# Mutating a nanobody against a DUF86 protein

The nanobody in these designs covers a patch of helices and an adjoining loop on a DUF86 domain-containing protein from Cyanobacteriota. This surface mixes hydrophobic side chains with charged ones, and the loop offers exposed backbone for hydrogen bonding. All structures and effects described here are predictions from a structural model, plausible but untested by experiment.

Target sequence: MKEDRVYLIHIRDCLKRIQSYTTGGKTAFEEQTIIQDAVLRNLEVMCESIKKLPPKWKASEPEILWDKIAGFRNRLAHEYLGIDLEVVWDVVENYLPPLERAIEAIAERFWDSPSN

Starting nanobody: ELQLVESGGGLVQAGGSLTVSCAASGFTFSDYEMGWSRQAPGKERELVAYIEIDGSTTYEDTVKGRFTISRDNAKNTLYLQMNSLKPEDTAMYYCARAAGKFKLILYWGQGTQVTVSG

The two are predicted to dock like this:
């Protein structure tokens, strides 16, 4: 079994959790530290899994700004540097939906084929 | 209405000292963790000093030993004492209310400019 599939599973799980945690919208996100921490933890895990995806898979989705995701991941890794809530919410609202579609497209192309 | 108003910035020669302050209103200041962020031209804003509700402090490595964050809960005021200033400390300094494990910043003021020459 190809180990790279596990990273797709982790990314999907993180996206699903983030969507669940954010159903209350930006106002609930702003008001509840526990939601903020949960979203950021899942973003951190998701970005780590994206780092481990094969370059060929990421190249098949060139509209995704993979370098920008890597930069965001580095910011999360330095937890004492802080991060603006507005930046996090912009990621959730505007960057995650296209990313989810790209991850599903990658899964369709490579899930069963490259394991050989 | 939540407000954070920074003051005390200015022009300082390298090696000099400066204290910036932040007047907070519109929330219970003593209930929140606070910090100082800075933004140099063309760079991202970064948290350089942080003070918890219990008074514990944390500093970014490049300012540690030179900067001191403190708070006066009776006056709703946050302070940053900056010593041994270097040209690379030149930035807009923002008072920030932060929370959580990731120091998520929801509110910040308009900033006060610190310029270190020479």
């Amino acid at each position: 079994m190809k180990e790279d599939r596990v990273y797709l599973i982790h990314i999907r799980d993180c996206l699903k959790r983030i969507q669940s945690y954010t159903t209350g919208g930006k106002t609930a996100f702003e008001e509840q530290t526990i939601i903020q921490d949960a979203v950021l933890r899942n973003l951190e895990v998701m970005c780590e899994s994206i780092k481990k995806l094969p370059p060929k898979w990421k190249a098949s989705e060139p509209e995704i700004l993979w370098d920008k995701i890597a930069g965001f991941r580095n910011r999360l890794a330095h937890e004492y540097l802080g991060i603006d809530l507005e930046v996090v919410w912009d990621v959730v609202e505007n960057y995650l939906p296209p990313l989810e579609r790209a991850i599903e497209a990658i899964a369709e192309r490579f899930w069963d084929s490259p394991s050989n | 209405e939540l407000q954070l108003v920074e003051s005390g910035g200015g022009l300082v020669q390298a090696g000099g000292s400066l204290t910036v302050s932040c007047a907070a209103s519109g929330f219970t200041f003593s209930d929140y963790e606070m910090g100082w962020s800075r933004q140099a031209p063309g760079k991202e804003r970064e948290l350089v000093a942080y003070i918890e509700i219990d008074g514990s402090t944390t500093y970014e490595d490049t300012v540690k030993g030179r900067f001191t964050i403190s708070r006066d809960n009776a006056k709703n005021t946050l302070y940053l004492q900056m010593n041994s200033l270097k040209p690379e400390d030149t930035a807009m300094y923002y008072c920030a209310r932060a929370a959580g494990k990731f120091k998520l910043i929801l509110y910040w003021g308009q900033g006060t400019q610190v310029t270190v020459s020479g």

Residues are numbered sequentially along each chain, without an antibody numbering scheme. At the start, most contact comes from the nanobody's third hypervariable loop, CDR3. Its Phe102, Leu104 and Leu106 rest against the target, while Lys101 and Ile105 form hydrogen bonds through their backbones. In the nanobody's framework, Glu44 and Arg45 engage target Arg75, and Leu47 and Trp108 meet the target's loop.

Each design makes one nanobody mutation in the baseline, meaning the best design so far.

## 1. Gly100 to Pro

Is binding lost with Gly100 to Pro?

Prediction: Yes, it declines sharply. This CDR3 glycine only grazes target Thr33 and Asp37, yet with proline the model finds no reliable binding pose. Proline's ring may forbid a backbone shape that the loop needs.

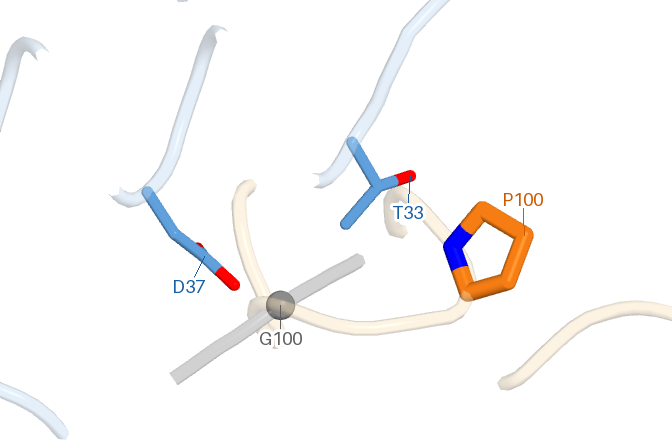
Gly100 to Pro, overlaid on the baseline pose near target Thr33 and Asp37, with the old residue gray, the new one orange and target residues blue. These views use one predicted model apiece and draw its polar contacts as dashes; the discussion ignores those that don't recur across predictions.

## 2. Phe102 to Tyr

Does Phe102 to Tyr make the nanobody less effective at binding?

Prediction: No, more effective. The ring still lies against target Leu40 and Arg41, and now also contacts and hydrogen-bonds to target Glu44. The added hydroxyl suits a carboxylate partner, which probably outweighs the loss of nanobody Arg45's backbone bond to target Arg75. This design becomes the baseline.

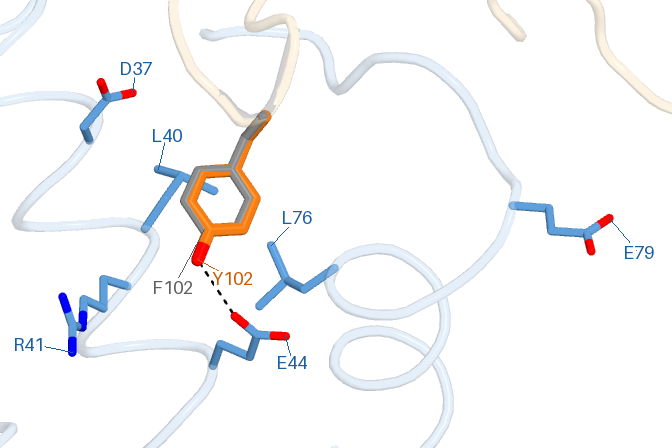
Phe102 to Tyr, with target Leu40, Arg41 and Glu44.

## 3. Ala99 to Leu

Would Ala99 to Leu give a stronger or a weaker candidate?

Prediction: Much weaker, it seems. Alanine, early in CDR3, makes only glancing contact with target Thr33, and the leucine design cannot be placed with confidence. There may be too little room for a larger side chain.

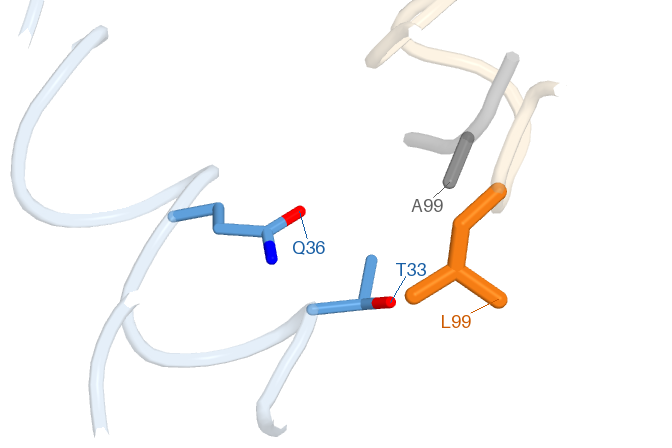
Ala99 to Leu, overlaid on the baseline pose beside target Thr33 and Gln36.

## 4. Ile105 to Asp

How does the Ile105 to Asp design bind compared with the baseline?

Prediction: Far more weakly. Isoleucine pairs its backbone with those of target Ile83 and Leu85, whereas aspartate leaves no convincing complex. Aspartate is charged and less inclined to an extended backbone, so it may upset this pairing.

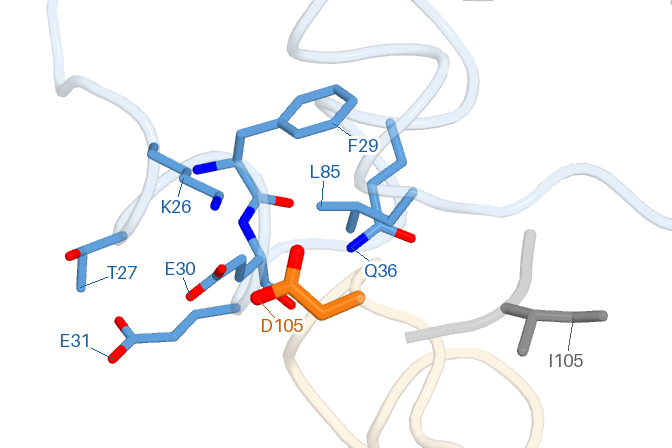
Ile105 to Asp, overlaid on the baseline pose with target Phe29, Glu30 and Leu85.

## 5. Tyr102 to Asn

Does Tyr102 to Asn cost any binding?

Prediction: Yes, a great deal. Tyrosine spans target Leu40, Arg41 and Glu44, and with asparagine the pose becomes uncertain. An amide can hydrogen-bond, but this one is probably too short to replace the ring's reach and surface.

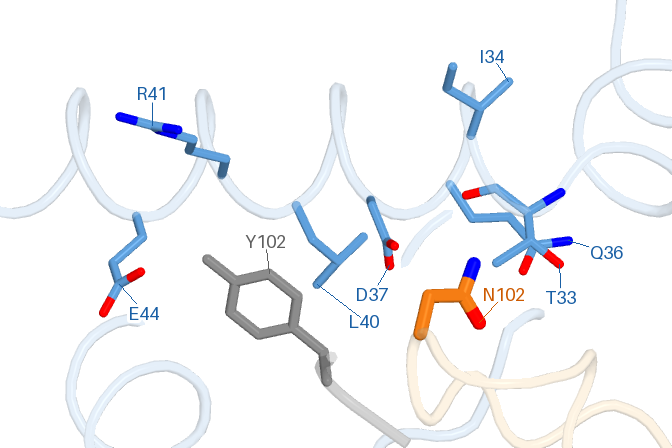
Tyr102 to Asn, overlaid on the baseline pose near target Leu40, Arg41 and Glu44.

## 6. Gly100 to Ala

Does Gly100 to Ala render the nanobody a less effective binder?

Prediction: Yes, far less effective. Adding just a methyl group where glycine skims target Thr33 and Asp37 leaves no dependable pose. This suggests either very tight space or a backbone turn that only glycine adopts easily.

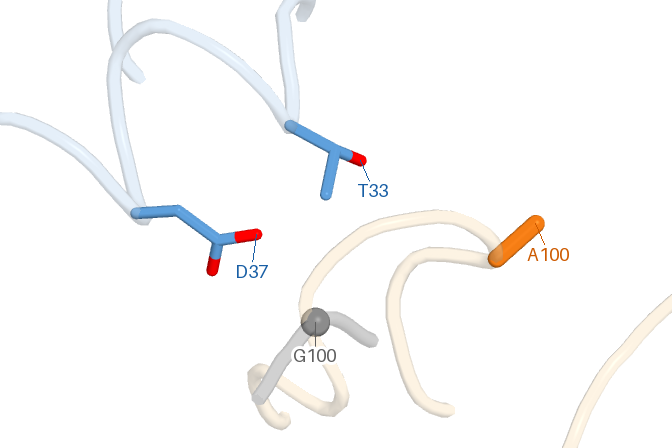
Gly100 to Ala, overlaid on the baseline pose beside target Thr33 and Asp37.

## 7. Leu104 to Phe

Would the Leu104 to Phe design be a stronger or a weaker binder?

Prediction: Much weaker, apparently. Leucine nestles in a mostly hydrophobic pocket among target Phe29, Gln36, Ile83 and Leu85. Phenylalanine is hydrophobic too, but yields no credible docking, perhaps because its broad, flat ring fits poorly.

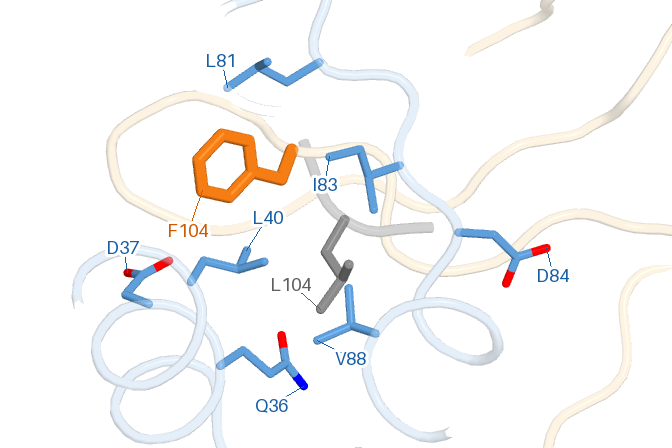
Leu104 to Phe, with target Gln36, Leu40, Ile83 and Val88.

## 8. Lys103 to Asn

How does binding with Lys103 to Asn compare with the baseline?

Prediction: It is weaker. This CDR3 lysine lightly brushes target Gly82 and Ile83, while asparagine hydrogen-bonds to the backbone of target Glu79. Nanobody Ile105 gains packing against target Ile83, but nanobody Leu47 parts from target Gly82. The new contacts apparently do not make up for what is lost.

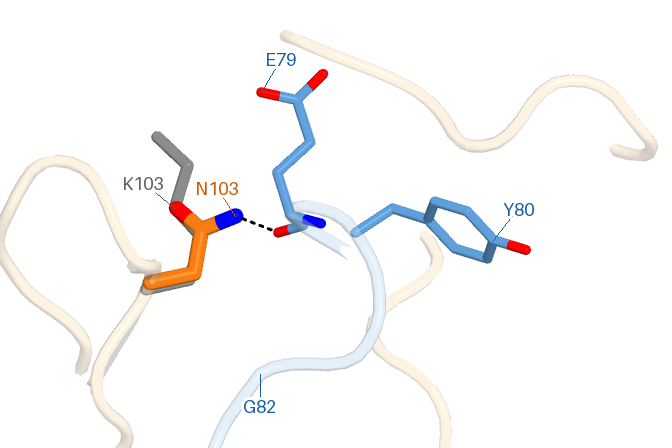
Lys103 to Asn, with target Glu79, Tyr80 and Gly82.

## 9. Ile105 to Val

Is binding lost with Ile105 to Val?

Prediction: No, it is gained. Valine, also branched next to the backbone, keeps the pairing with target Ile83 and Leu85. Nanobody Lys103 adds a backbone bond to target Ile83, though nanobody Trp108 loses contact with target Asp84. The smaller side chain may let the two backbones align better. Val105 joins Tyr102 in the baseline.

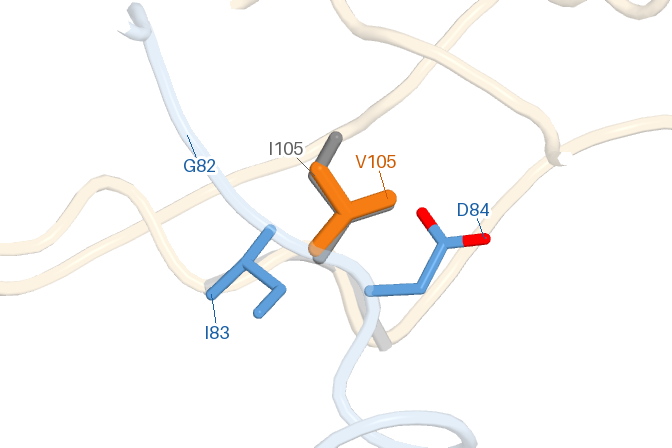
Ile105 to Val, with target Gly82, Ile83 and Asp84.

## 10. Tyr102 to Met

Is the nanobody less effective at binding after Tyr102 to Met?

Prediction: Yes, by a wide margin. Tyrosine lies on target Leu40 and Arg41 and bonds to target Glu44, but the methionine design has no well-defined pose. A flexible chain with neither ring nor hydroxyl seems a poor substitute.

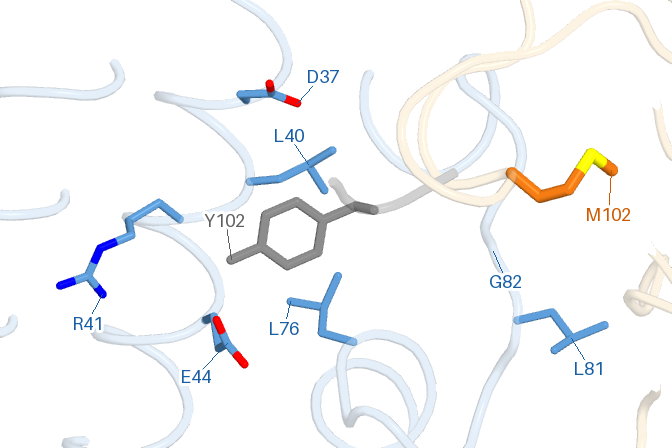
Tyr102 to Met, overlaid on the baseline pose near target Leu40, Arg41 and Glu44.

## 11. Gly100 to Trp

Would Gly100 to Trp strengthen or weaken the candidate?

Prediction: It seems to weaken it greatly. The largest side chain replaces a glycine that scarcely meets target Thr33 and Asp37, and no trustworthy complex emerges. Crowding or backbone strain is again the likely cause.

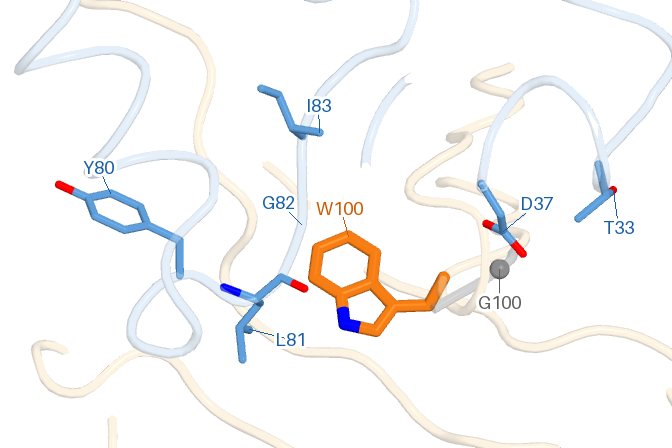
Gly100 to Trp, overlaid on the baseline pose with target Thr33, Asp37 and Tyr80 through Ile83.

## 12. Leu106 to Arg

How does the Leu106 to Arg design bind relative to the baseline?

Prediction: More tightly. Leucine, late in CDR3, lies against target Glu30 and Leu85. Arginine keeps both contacts and adds a salt bridge to that glutamate, so its long stem and positive tip appear to suit this partly oily, partly acidic spot. Arg106 is carried forward.

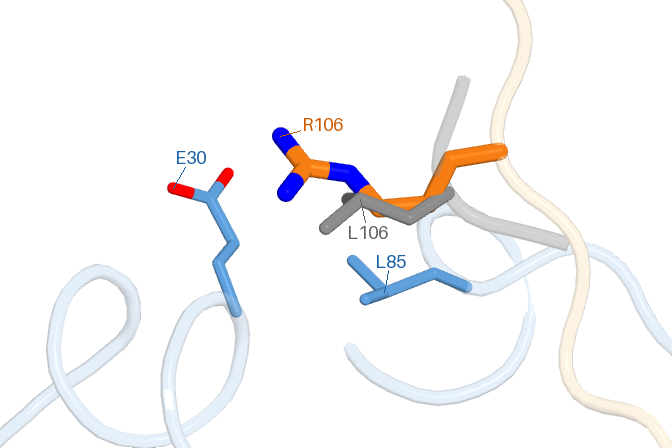
Leu106 to Arg, with target Glu30 and Leu85.

## 13. Tyr102 to Pro

Does binding fall with Tyr102 to Pro?

Prediction: Yes, steeply. Tyrosine's contacts with target Leu40, Arg41 and Glu44 give way to an uncertain pose. Proline probably cannot cover that surface, and it may also bend CDR3.

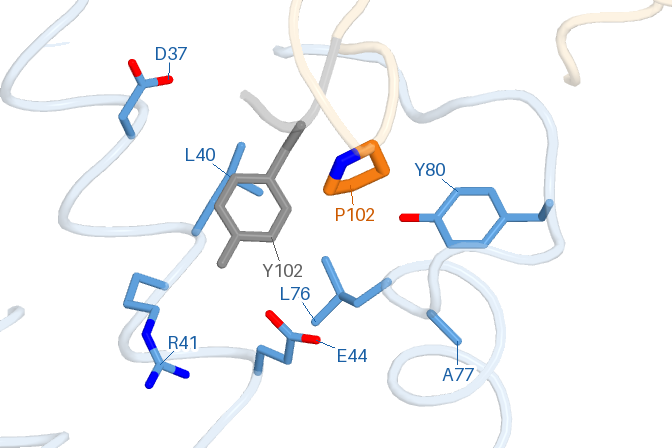
Tyr102 to Pro, with target Leu40, Arg41 and Glu44.

## 14. Arg106 to Gln

Does Arg106 to Gln make binding less effective?

Prediction: Yes, less effective. Glutamine hydrogen-bonds to target Gln36 but gives up the salt bridge and the packing against target Glu30 and Leu85. Nanobody Lys103 and Trp108 pick up contacts with target Leu81 and Glu86, respectively, which seem insufficient compensation.

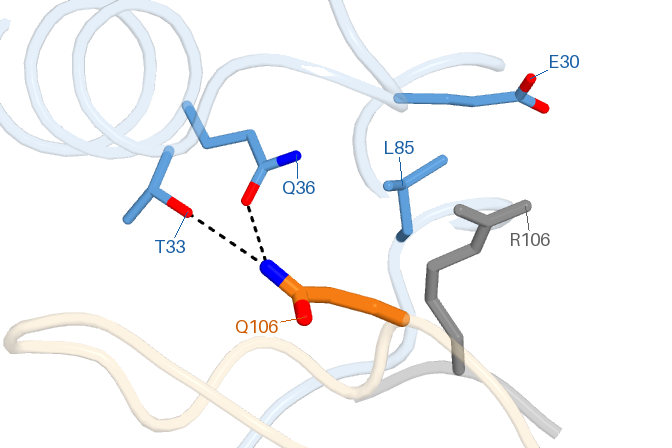
Arg106 to Gln, with target Glu30, Gln36 and Leu85.

## 15. Leu104 to Tyr

Is the Leu104 to Tyr design a stronger or a weaker candidate?

Prediction: Far weaker, it seems. In this baseline, leucine touches target Phe29, Gln36, Leu40, Ile83, Leu85 and Val88. Tyrosine trades Phe29 and Val88 for packing and hydrogen bonds with target Asp37. Meanwhile, nanobody Lys101 loses its bond to that aspartate, and nanobody Tyr102 loses its packing on target Arg41 and its bond to target Glu44. The ring probably displaces its CDR3 neighbors.

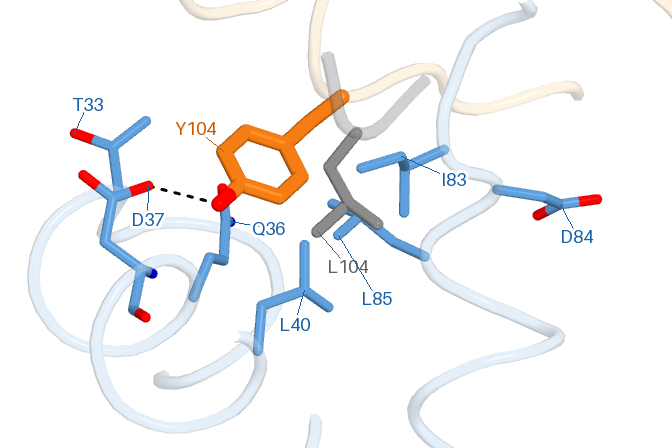
Leu104 to Tyr, with target Gln36, Asp37, Leu40 and Ile83.

## 16. Leu104 to Trp

How well does the Leu104 to Trp design bind next to the baseline?

Prediction: Much more weakly. Tryptophan touches the same pocket residues as leucine, but the nanobody shifts on the target, and its Lys101 and Tyr102 lose the same contacts as in design 15. The pocket seems to admit a large ring only at the expense of the surrounding interface.

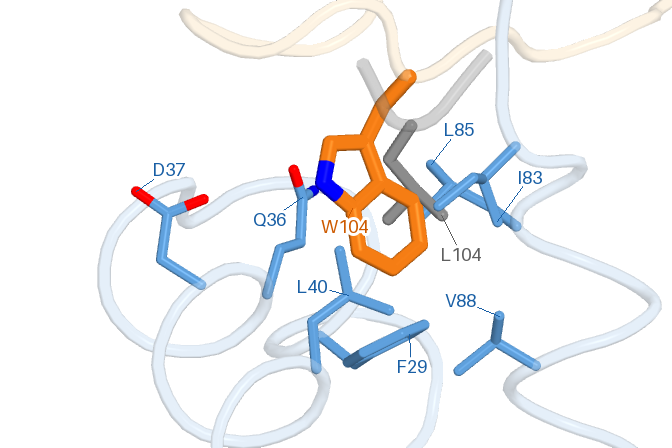
Leu104 to Trp, with target Phe29, Leu40, Ile83, Leu85 and Val88.

## 17. Lys103 to Leu

Is binding lost with Lys103 to Leu?

Prediction: Yes, it drops sharply. Leucine keeps lysine's backbone hydrogen bond with target Ile83, so the contacts do not explain the result. Both replacements tried here remove a positive charge, which might matter.

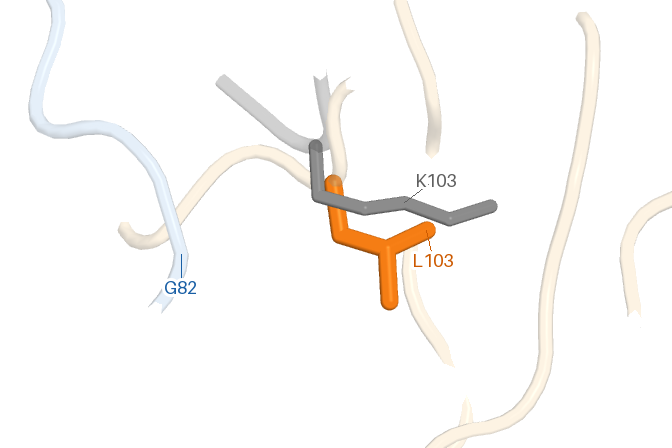
Lys103 to Leu, with target Gly82.

## 18. Tyr102 to Trp

Does Tyr102 to Trp leave the nanobody less effective at binding?

Prediction: Yes, less effective. Tryptophan stays on target Leu40 and Arg41 and reaches target Asp37 and Leu76, but lets go of target Glu44. Nanobody Lys101 also loses its bond to target Asp37, and nanobody Leu104 its contact with target Phe29. Keeping an aromatic ring may explain why the loss is smaller than with asparagine, methionine or proline.

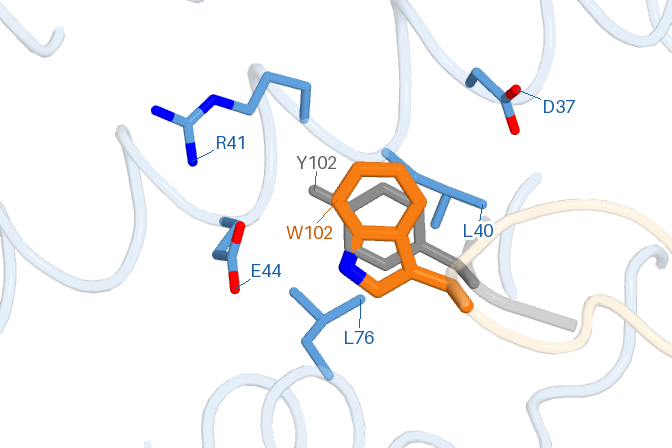
Tyr102 to Trp, with target Asp37, Leu40, Arg41, Glu44 and Leu76.

## 19. Gly100 to Asn

Would Gly100 to Asn make a stronger or a weaker candidate?

Prediction: Much weaker, it appears. Where glycine hardly meets the target, asparagine rests on target Thr33 and hydrogen-bonds to target Gln36 and Asp37. However, nanobody Glu44 loses its salt bridge to target Arg75, Lys101 its bond to target Asp37, and Tyr102 its packing on target Arg41. Accommodating a side chain here probably unsettles the wider interface.

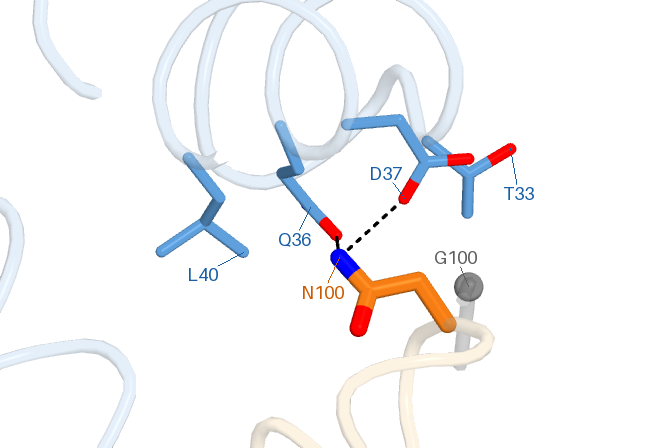
Gly100 to Asn, with target Thr33, Gln36 and Asp37.

## Which design is best overall?

Design 12 is the best, combining Phe102 to Tyr, Ile105 to Val and Leu106 to Arg. It is predicted to bind far better than the starting nanobody, and its interface is modelled with confidence.

Final nanobody: ELQLVESGGGLVQAGGSLTVSCAASGFTFSDYEMGWSRQAPGKERELVAYIEIDGSTTYEDTVKGRFTISRDNAKNTLYLQMNSLKPEDTAMYYCARAAGKYKLVRYWGQGTQVTVSG

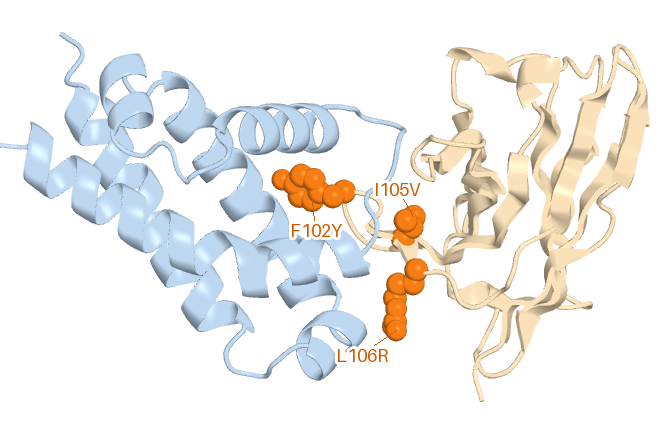
The final complex, with the target pale blue, the nanobody pale orange and the mutated side chains Tyr102, Val105 and Arg106 as orange spheres.

## What does this target want from a binder?

The predictions favor a CDR3 anchored by three side chains. Tyr102 lays a ring on target Leu40 and Arg41 and offers a hydroxyl to target Glu44. Leu104 fills the hydrophobic pocket, and Arg106 combines packing with a positive charge beside target Glu30.

Backbone bonds support these anchors, from nanobody Lys101 to target Asp37 and from nanobody Lys103 and Val105 to the target's Ile83 to Leu85 stretch. Of the residues tried, lysine fares best at 103 and small, branched valine at 105. The framework contributes through Glu44 and Leu47.

The predictions also favor keeping Gly100 and Ala99. They argue against aromatic rings at 104, aspartate at 105, and removing the ring at 102 or the charge at 106. A new hydrogen bond is expected to help when the anchors stay in place, but is a poor trade when it dislodges them.